# Fitting an antibody to the doublecortin domain

An arginine on a strand sits amid this binding site, flanked by a helix and several loops. The target is a doublecortin domain of the human neuronal migration protein doublecortin, and the binder is an antibody Fv. All structures and outcomes here are computed predictions, not assay measurements.

Target sequence: KKVRFYRNGDRYFKGIVYAVSSDRFRSFDALLADLTRSLSDNINLPQGVRYIYTIDGSRKIGSMDELEEGESYVCSSDNFFKKVEYT

Starting design: VH: EVQLVQSGAEVKKPGASVKVSCKASGYISLMSNFHWVRQAPGQGLEWIGGINYYFGLPKYRQKFQGRVTMTADTSTSTVYMELSSLRSEDTAVYYCAREIPPVDGRPGTDAFDVWGQGTLVTVSS VL: DVQVTQSPSSLSASVGDRVTITCRSSQSLDPNIVNDPLSWYLHKPGKAPQLLIYEASNLASGVPDRFSGSGSGTDFTLTISSLQPEDFATYYCMQEYLLVYTFGQGTKVEIK

Folding the sequences together gives this model.
């Protein structure tokens, strides 16, 4: 499935599209580690991608199976969500 | 099943440095974070800082910034905390702790579920 | 930094009592909070701290169900429904904000 990832609080970042499957990532922590490398941002992600939020910030994602085709998500180091215009 | 075993007690003079080790047994998640917490005599728990194990990304409480260095050695499954310019008020038991890592079906969280046994550091003239 | 204040600082209780400890934080006004990053710990002299509750209300593995957590935002509560002899200890809440972790000052629960 293909999804878009933003960085928490960064309204200027247009996001990165990921193809997510069990063939590409062996575990959920492997996905988080790969996003940490890809997003590579010490300012917005000072301890890497620790959390993935739904685009409205209402829920944290706990597995790759929870990701839905064509949807957008927000990567965060912080255990909170910052509401900005993600576009 | 993960256990954290810390190095032994240390006695230091003011102005010296101390380096405490914390060895993890078992698998360490790619997104594991480890933390250091101390308790001085008669005081509560005080967080010092933490480090992302695999990426080596530390964060320190402001009052320790400049005196503390946290590192990880992935080849020995060990994290370290070094505290320099020691003073008598640094006398405390120092704990390492693991932050709950992400697993399939459950996001990680910023609570500490596994703790080391503690290392007493005594700073005296 | 966030300020975290527990109440009371100490209490005396008997085996079988219901015990309630509160935790209040001075959390920033900005974030839309999805979860409550507050945890509770038990600490006895000579032993490492033990996690009881995470994310305000989730019971940690191996912790008896007489322990429960509630609350949201800035006000949180740890409840022990029926105090047991092994529960006489000091209890701490901890909150994370902007990658800084802050413990409350502790609540000592003593035998009456």
């Amino acid at each position: 499935k293909k999804v878009r990832f933003y960085r928490n609080g960064d309204r200027y970042f247009k996001g990165i599209v990921y193809a997510v499957s069990s063939d590409r990532f062996r575990s959920f922590d492997a996905l988080l580690a790969d996003l940490t490398r890809s997003l590579s941002d010490n300012i917005n992600l000072p301890q890497g991608v620790r959390y993935i939020y739904t685009i409205d910030g209402s829920r944290k994602i706990g597995s790759m199976d929870e990701l839905e085709e064509g949807e957008s998500y927000v990567c965060s180091s912080d255990n909170f969500f910052k509401k900005v215009e993600y576009t | 099943e993960v256990q954290l075993v810390q190095s032994g007690a240390e006695v230091k003079k003011p102005g010296a440095s101390v380096k405490v080790s914390c060895k993890a047994s078992g698998y360490i998640s790619l997104m594991s974070n480890f933390h250091w917490v101390r308790q001085a005599p008669g005081q509560g728990l005080e967080w010092i800082g933490g480090i992302n194990y695999y990426f080596g990304l530390p964060k320190y409480r402001q009052k320790f910034q400049g005196r503390v260095t946290m590192t990880a050695d992935t080849s020995t499954s060990t994290v370290y905390m070094e505290l320099s310019s020691l003073r008598s008020e640094d006398t405390a038991v120092y704990y390492c702790a693991r932050e709950i890592p992400p697993v399939d079906g459950r996001p990680g969280t910023d609570a500490f579920d596994v703790w080391g046994q503690g290392t007493l550091v005594t700073v005296s003239s | 930094d966030v300020q975290v204040t527990q109440s009371p600082s100490s209490l005396s209780a008997s085996v079988g009592d219901r015990v309630t400890i509160t935790c209040r934080s001075s959390q920033s006004l900005d974030p839309n909070i999805v979860n409550d990053p507050l945890s509770w710990y038990l600490h006895k002299p000579g032993k490492a701290p033990q996690l009881l509750i995470y994310e305000a209300s989730n019971l940690a593995s191996g912790v008896p169900d007489r322990f429960s957590g509630s609350g949201s935002g800035t006000d949180f509560t740890l409840t022990i429904s029926s105090l047991q002899p092994e529960d006489f200890a000091t209890y701490y809440c901890m909150q994370e904000y902007l990658l800084v972790y802050t413990f409350g000052q502790g609540t000592k629960v003593e035998i009456k």

Numbering runs sequentially along each chain, not by an antibody scheme. Initially the arginine, target R50, forms a salt bridge with heavy-chain E99 and a hydrogen bond with light-chain Y101. Each step edits the parent sequence, meaning the best design so far.

## Heavy-chain F55N and light-chain L99F

What word describes the predicted binding consequence of these edits?

Result: Decline, and a large one. In the parent sequence, heavy-chain F55 rests on target helix residues A33, T36 and R37, and light-chain L99 on target P46, Q47, S77 and D78. The variant cannot be placed reliably, so its contacts are unknown, and neither edit can be blamed alone.

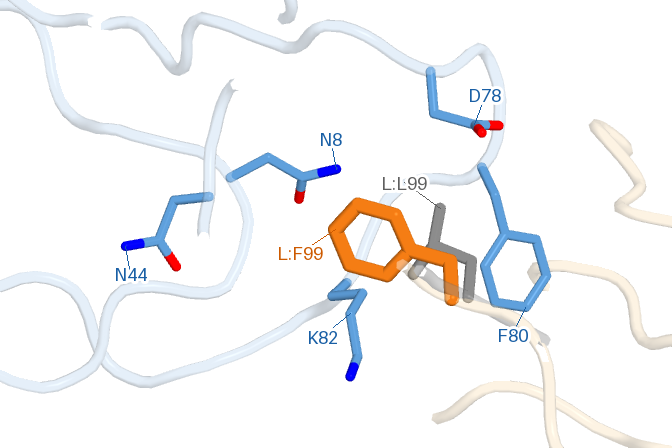
Light-chain L99F near target D78 and F80, with the old binder overlaid on the new pose, the old side chain gray, the new orange and target residues blue. These views use one predicted model apiece and draw its polar contacts as dashes; only those that persist from model to model count as bonds in the text.

## Light-chain P37A

Is binding predicted to be tighter, looser or the same with P37A?

Result: Much looser. This CDR-L1 proline only grazes target N79, yet alanine leaves no dependable binding pose. The rigid proline ring may help shape the loop.

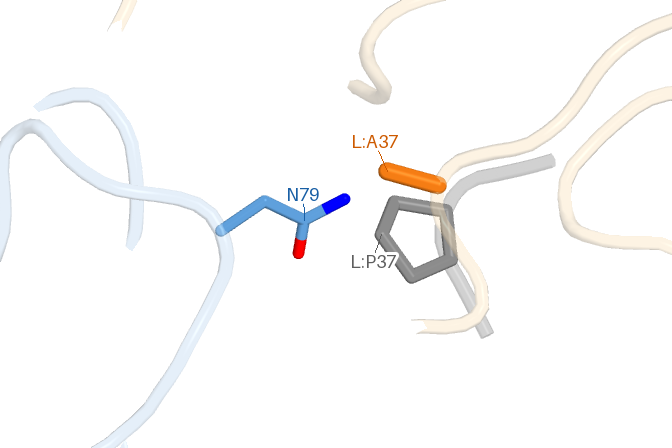
Light-chain P37A beside target N79.

## Heavy-chain F55M/G105S

Is F55M/G105S expected to keep, gain or lose binding?

Result: Likely to lose a great deal. The parent's F55 covers the target helix, and its G105 forms a backbone hydrogen bond with target G62. The variant finds no trustworthy pose, perhaps missing the aromatic ring, glycine's flexibility or both.

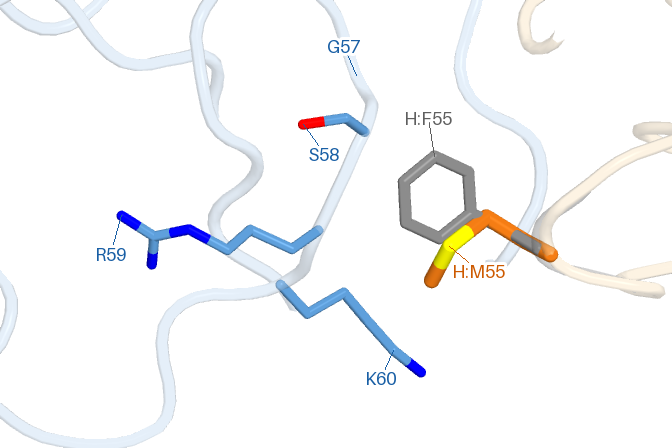
Heavy-chain F55M near target G57, S58, R59 and K60, with the old binder overlaid on the new pose.

## Light-chain L98P

Is L98P a predicted gain or loss for binding?

Result: Seemingly neither, so the parent sequence stays. Leucine in CDR-L3 brushes target D78 and F80, while proline brushes only D78. With so little contact, there is probably little to lose.

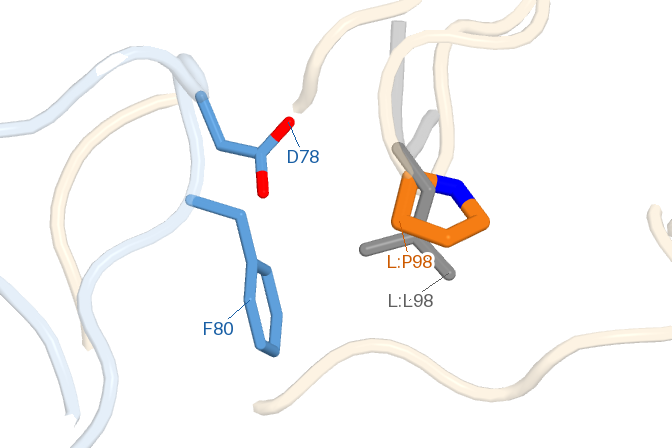
Light-chain L98P beside target D78 and F80.

## Heavy-chain D104Y and light-chain P37N

What is the expected impact of this pair on binding?

Result: Negative, most likely. Heavy-chain Y104 reaches target S63 and D65 but gives up aspartate's hydrogen bond to the target F28 backbone. Light-chain N37 gains a hydrogen bond to target N79. Meanwhile heavy-chain L30 loses its hold on the target helix, which may outweigh the additions.

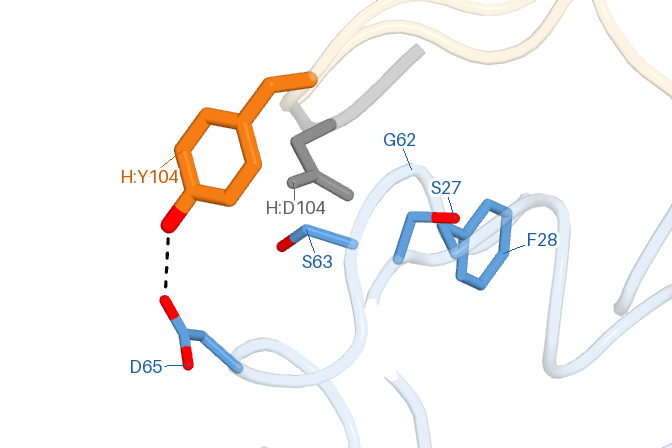
Heavy-chain D104Y among target F28, S63 and D65.

## Heavy-chain P102Y

What does P102Y mean for modelled binding?

Result: Decline. Proline in CDR-H3 sits against target F28 and L32. Tyrosine keeps both and adds hydrogen bonds to the backbone of target R50, Y51 and I52, but heavy-chain S29 loses its bond to target D29. The bulkier ring may displace neighbouring loops, so added contacts need not mean a better fit.

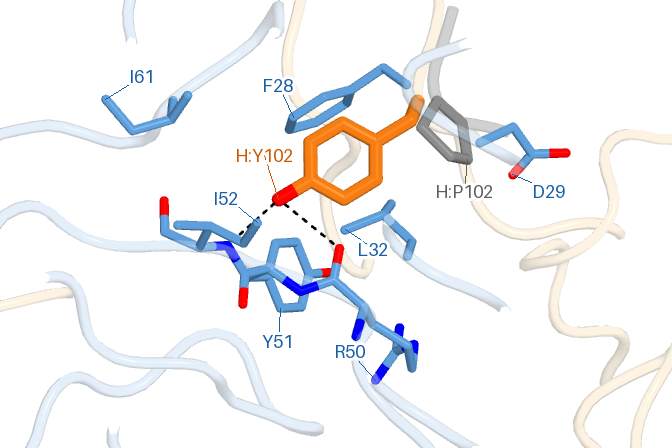
Heavy-chain P102Y among target F28, L32, R50, Y51 and I52.

## Heavy-chain N52L

What is the computed verdict on N52L: tighter, looser or the same binding?

Result: Much tighter, and this becomes the parent sequence. Asparagine in CDR-H2 skims target Q47, and leucine skims target Q47 and G48. These faint contacts do not explain so large a gain, though a nonpolar side chain may tolerate partial burial better than an amide.

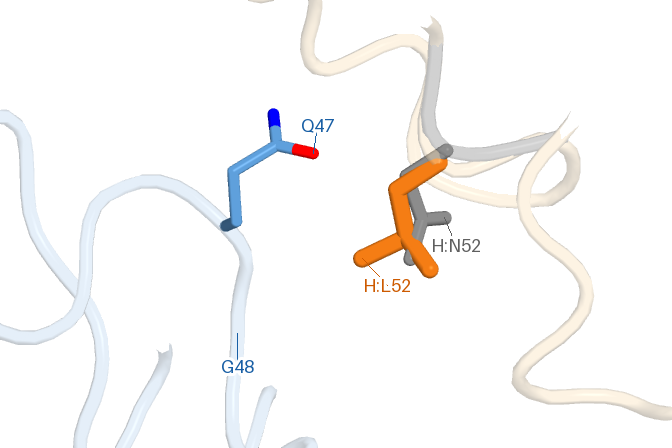
Heavy-chain N52L beside target Q47 and G48.

## Light-chain N35D/L98G

Should N35D/L98G be expected to keep, gain or lose binding?

Result: Likely to lose binding. Light-chain D35 turns a glancing contact with target K60 into a salt bridge, while G98, like leucine, hardly reaches target D78. However, heavy-chain D104 and R106 lose their hydrogen bonds to the target backbone, possibly costing more than the charge pair returns.

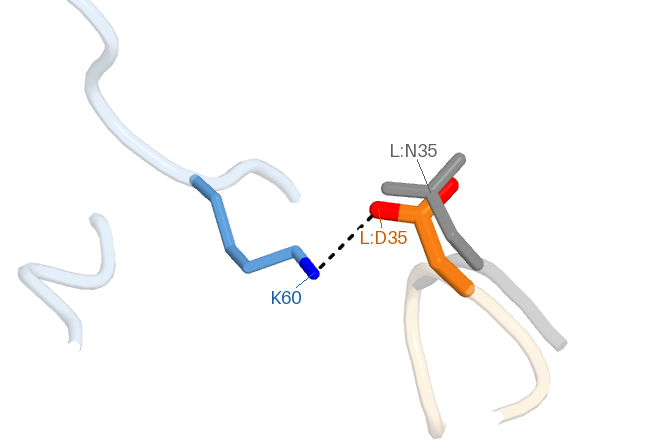
Light-chain N35D beside target K60.

## Heavy-chain S29R/F55H/V103N

Do these edits amount to a gain or a loss in predicted binding?

Result: Seemingly a large loss. Arginine drops serine's hydrogen bond to target D29, despite its complementary charge. Histidine bonds to the target A33 backbone but lacks phenylalanine's packing against target R37. Heavy-chain position 103 stays peripheral. The individual effects cannot be separated.

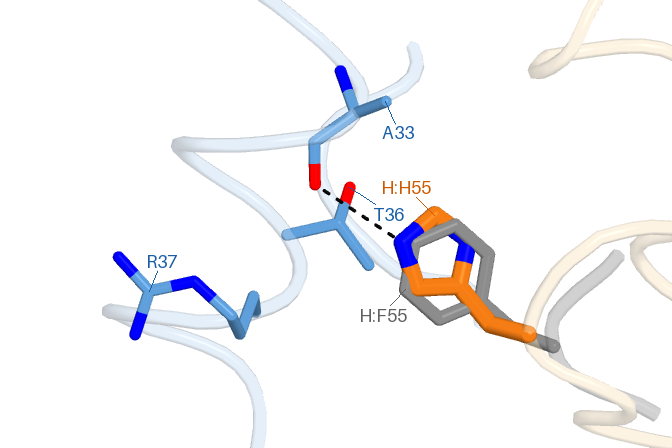
Heavy-chain F55H beside target A33, T36 and R37.

## Heavy-chain G108M and light-chain Y97I

How would you describe this pair's predicted impact on binding?

Result: Negative, most likely. Both positions start with little or no target contact. Methionine now lies against target R50 and Y51, and isoleucine against target F80. Heavy-chain D110, however, loses hydrogen bonds to target Y51 and N79, suggesting that the added packing disrupts useful polar contacts.

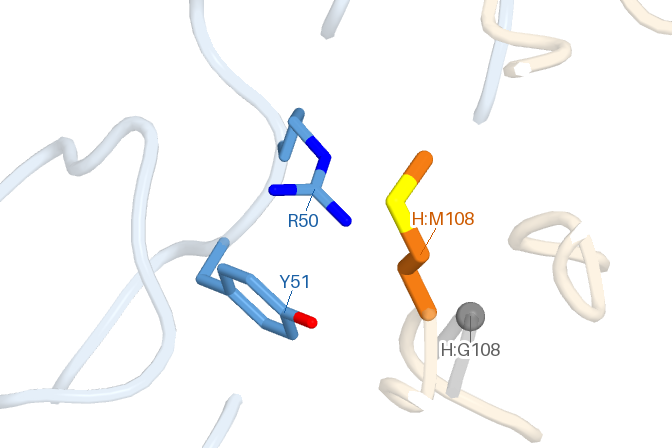
Heavy-chain G108M beside target R50 and Y51.

## Heavy-chain N33I/T109V and light-chain L98G

Which word sums up the computed binding consequence of these edits?

Result: Improvement, and all three are carried forward. In CDR-H1, isoleucine packs against target R50, which asparagine only grazed. Heavy-chain V109 and light-chain G98 remain marginal to target Y51 and D78, respectively. Arginine's hydrocarbon stem may welcome a nonpolar neighbour, but no edit is isolated here.

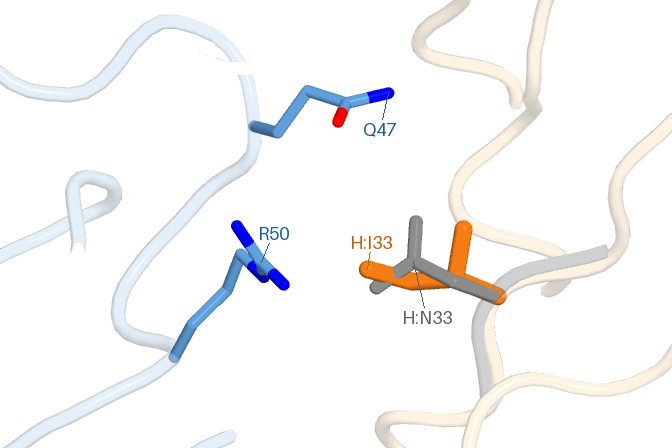
Heavy-chain N33I beside target Q47 and R50.

## Heavy-chain F55Y and light-chain N32Q

Does this pair make modelled binding tighter, looser or the same?

Result: Much looser. Like histidine earlier, tyrosine bonds to the target A33 backbone and gives up packing against target R37. Light-chain Q32 settles against target K83, which asparagine scarcely reached. The helix may prefer a wholly nonpolar ring, although the light-chain edit could contribute.

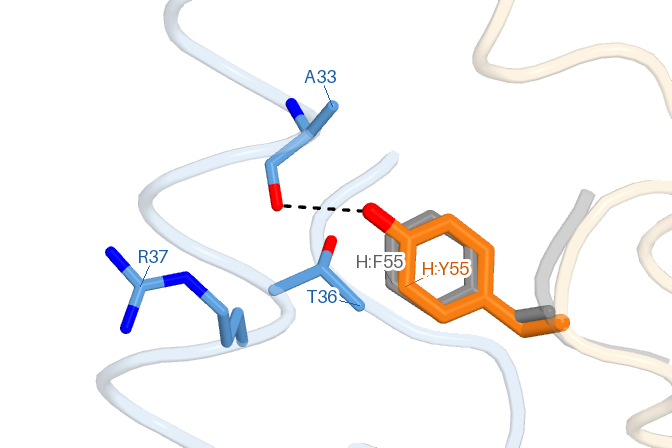
Heavy-chain F55Y beside target A33, T36 and R37.

## Light-chain G98Y

Is G98Y predicted to keep, gain or lose binding?

Result: Likely to keep it, and the parent sequence stands. Tyrosine covers target D78 and F80, where glycine offered almost nothing. Light-chain D30 and L99 lose packing against target F80 and Q47, respectively, so the changes may cancel.

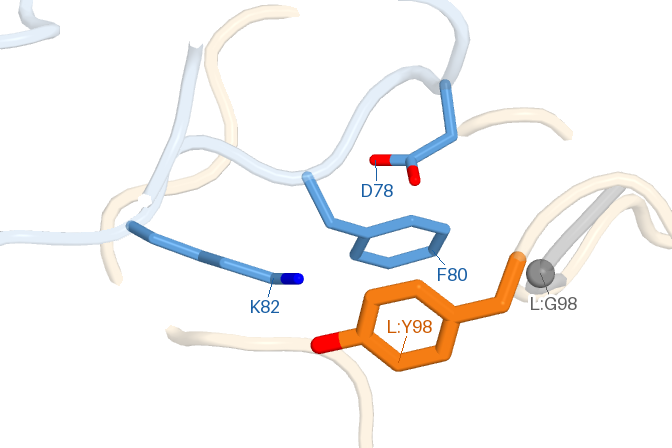
Light-chain G98Y beside target D78, F80 and K82.

## Heavy-chain I33E/G105Q and light-chain L99D

Would you expect a binding gain or loss from these edits?

Result: Seemingly a large loss, by prediction. Both new acids form salt bridges with target R50, but light-chain D99 also faces the like charge of target D78, where leucine used to pack. Heavy-chain Q105 loses glycine's backbone bond to target G62. Repulsion and a disturbed CDR-H3 are both plausible causes.

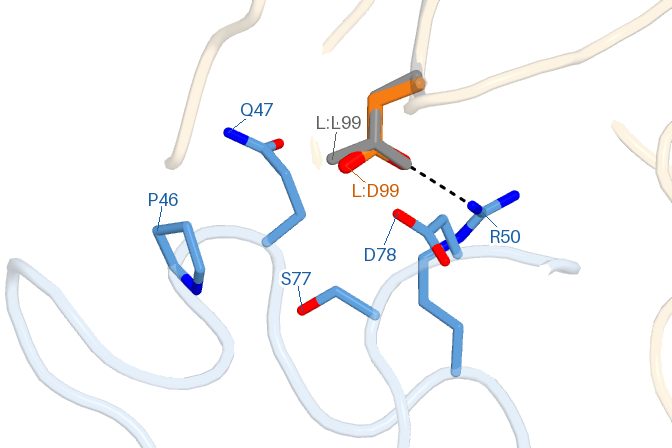
Light-chain L99D among target Q47, R50, S77 and D78.

## Heavy-chain L52H and light-chain I33W/E96N

What impact do these edits have on computed binding?

Result: Negligible, most likely, and none is kept. Histidine, like leucine, only brushes target Q47, and tryptophan takes over isoleucine's place against target F80. Light-chain N96 loses glutamate's faint contacts with target D78 and N79. Opposing effects could be hidden within the combination.

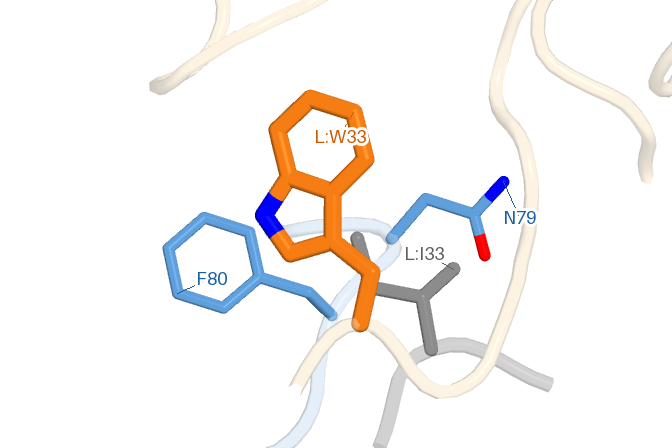
Light-chain I33W beside target N79 and F80.

## Heavy-chain M31I/E99L

What binding consequence is predicted for M31I/E99L?

Result: None, and the parent sequence is unchanged. Isoleucine preserves methionine's packing against target L32 and A33. Leucine replaces the salt bridge to target R50 with packing, and light-chain Y101 loses its bond to that arginine. This particular charge pair appears replaceable.

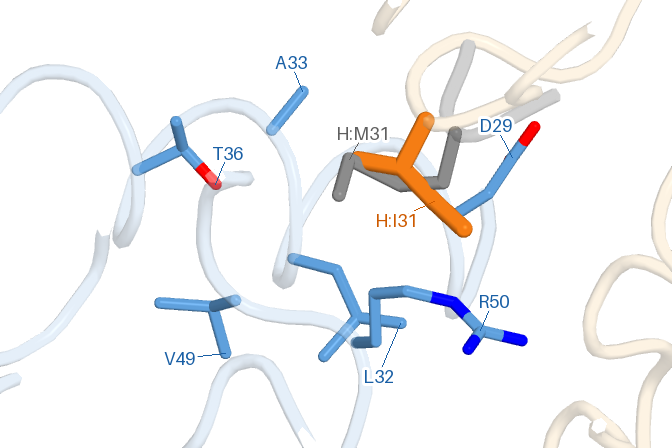
Heavy-chain M31I among target D29, L32, A33 and R50.

## Heavy-chain R106Y

Is the predicted verdict on R106Y tighter, looser or the same binding?

Result: Probably looser, though with some doubt. Tyrosine retains arginine's backbone hydrogen bond to target G62, and the contacts offer no clear reason for a decline. Arginine stays.

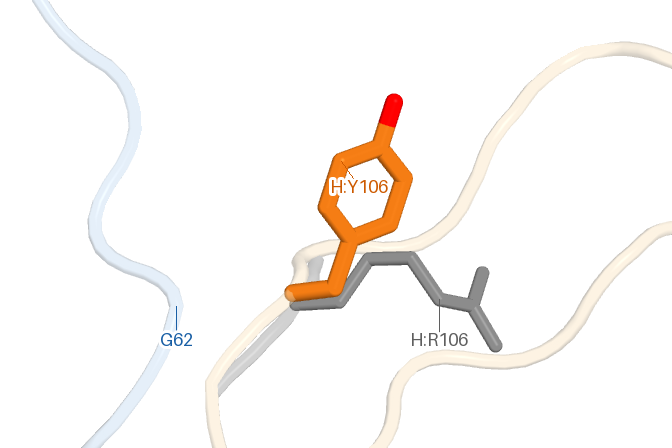
Heavy-chain R106Y beside target G62.

## Light-chain N35D/E96G

Is N35D/E96G expected to keep, gain or lose binding?

Result: Likely to gain binding, and both edits are kept. Light-chain D35 only grazes target K60, forming no salt bridge this time. Light-chain G96 replaces a glutamate that skimmed target D78 and N79, and both it and light-chain G98 now bond through their backbones to target N79. Removing an acid near target D78 may let CDR-L3 settle closer, though neither edit is tested alone.

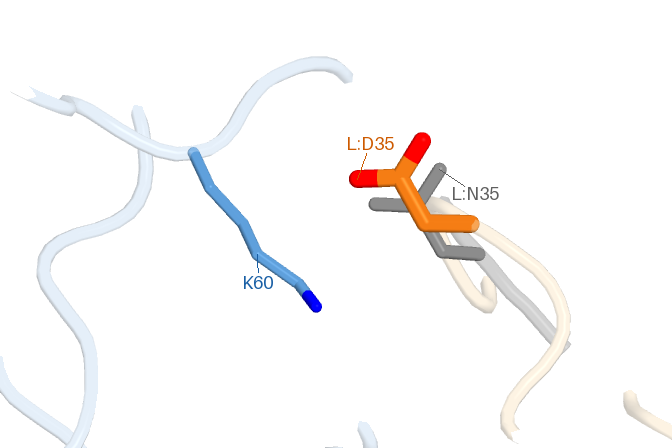
Light-chain N35D beside target K60.

## What this target wants from a binder

The best design carries heavy-chain N33I/N52L/T109V and light-chain N35D/E96G/L98G. It is predicted to bind far better than the start, with a confidently modelled interface.

Final design: VH: EVQLVQSGAEVKKPGASVKVSCKASGYISLMSIFHWVRQAPGQGLEWIGGILYYFGLPKYRQKFQGRVTMTADTSTSTVYMELSSLRSEDTAVYYCAREIPPVDGRPGVDAFDVWGQGTLVTVSS VL: DVQVTQSPSSLSASVGDRVTITCRSSQSLDPNIVDDPLSWYLHKPGKAPQLLIYEASNLASGVPDRFSGSGSGTDFTLTISSLQPEDFATYYCMQGYGLVYTFGQGTKVEIK

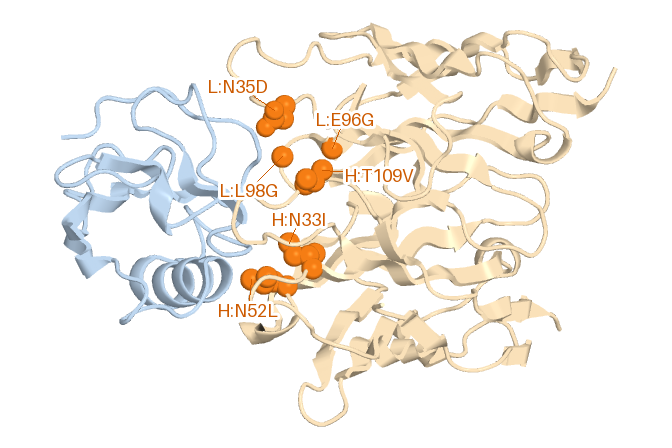
The whole final complex, with the target pale blue, the binder pale orange and side chains that differ from the start as orange spheres.

On the target helix, the predictions favor nonpolar packing from heavy-chain L30, M31, F55 and a compact P102, with heavy-chain Y27 and S29 hydrogen bonding to target D29. Every variant replacing F55 fares far worse, though each carries other edits. Near target Q47, leucine at heavy-chain 52 gives the only gain traced to a single edit.

Around target R50, they favor nonpolar heavy-chain I33 and light-chain L99 alongside the acidic heavy-chain E99 and D110, of which E99 seems replaceable. Target F80 takes hydrophobic cover from light-chain I33 and Y97. Elsewhere, backbone hydrogen bonds prevail: heavy-chain G105 and R106 meet target G62, and light-chain G96 and G98 meet target N79, where small, flexible residues seem to suit.

The predictions argue against replacing light-chain P37, enlarging heavy-chain P102 or G105, and placing acids beside target D78. They also discourage adding salt bridges or bulk at the expense of established hydrogen bonds.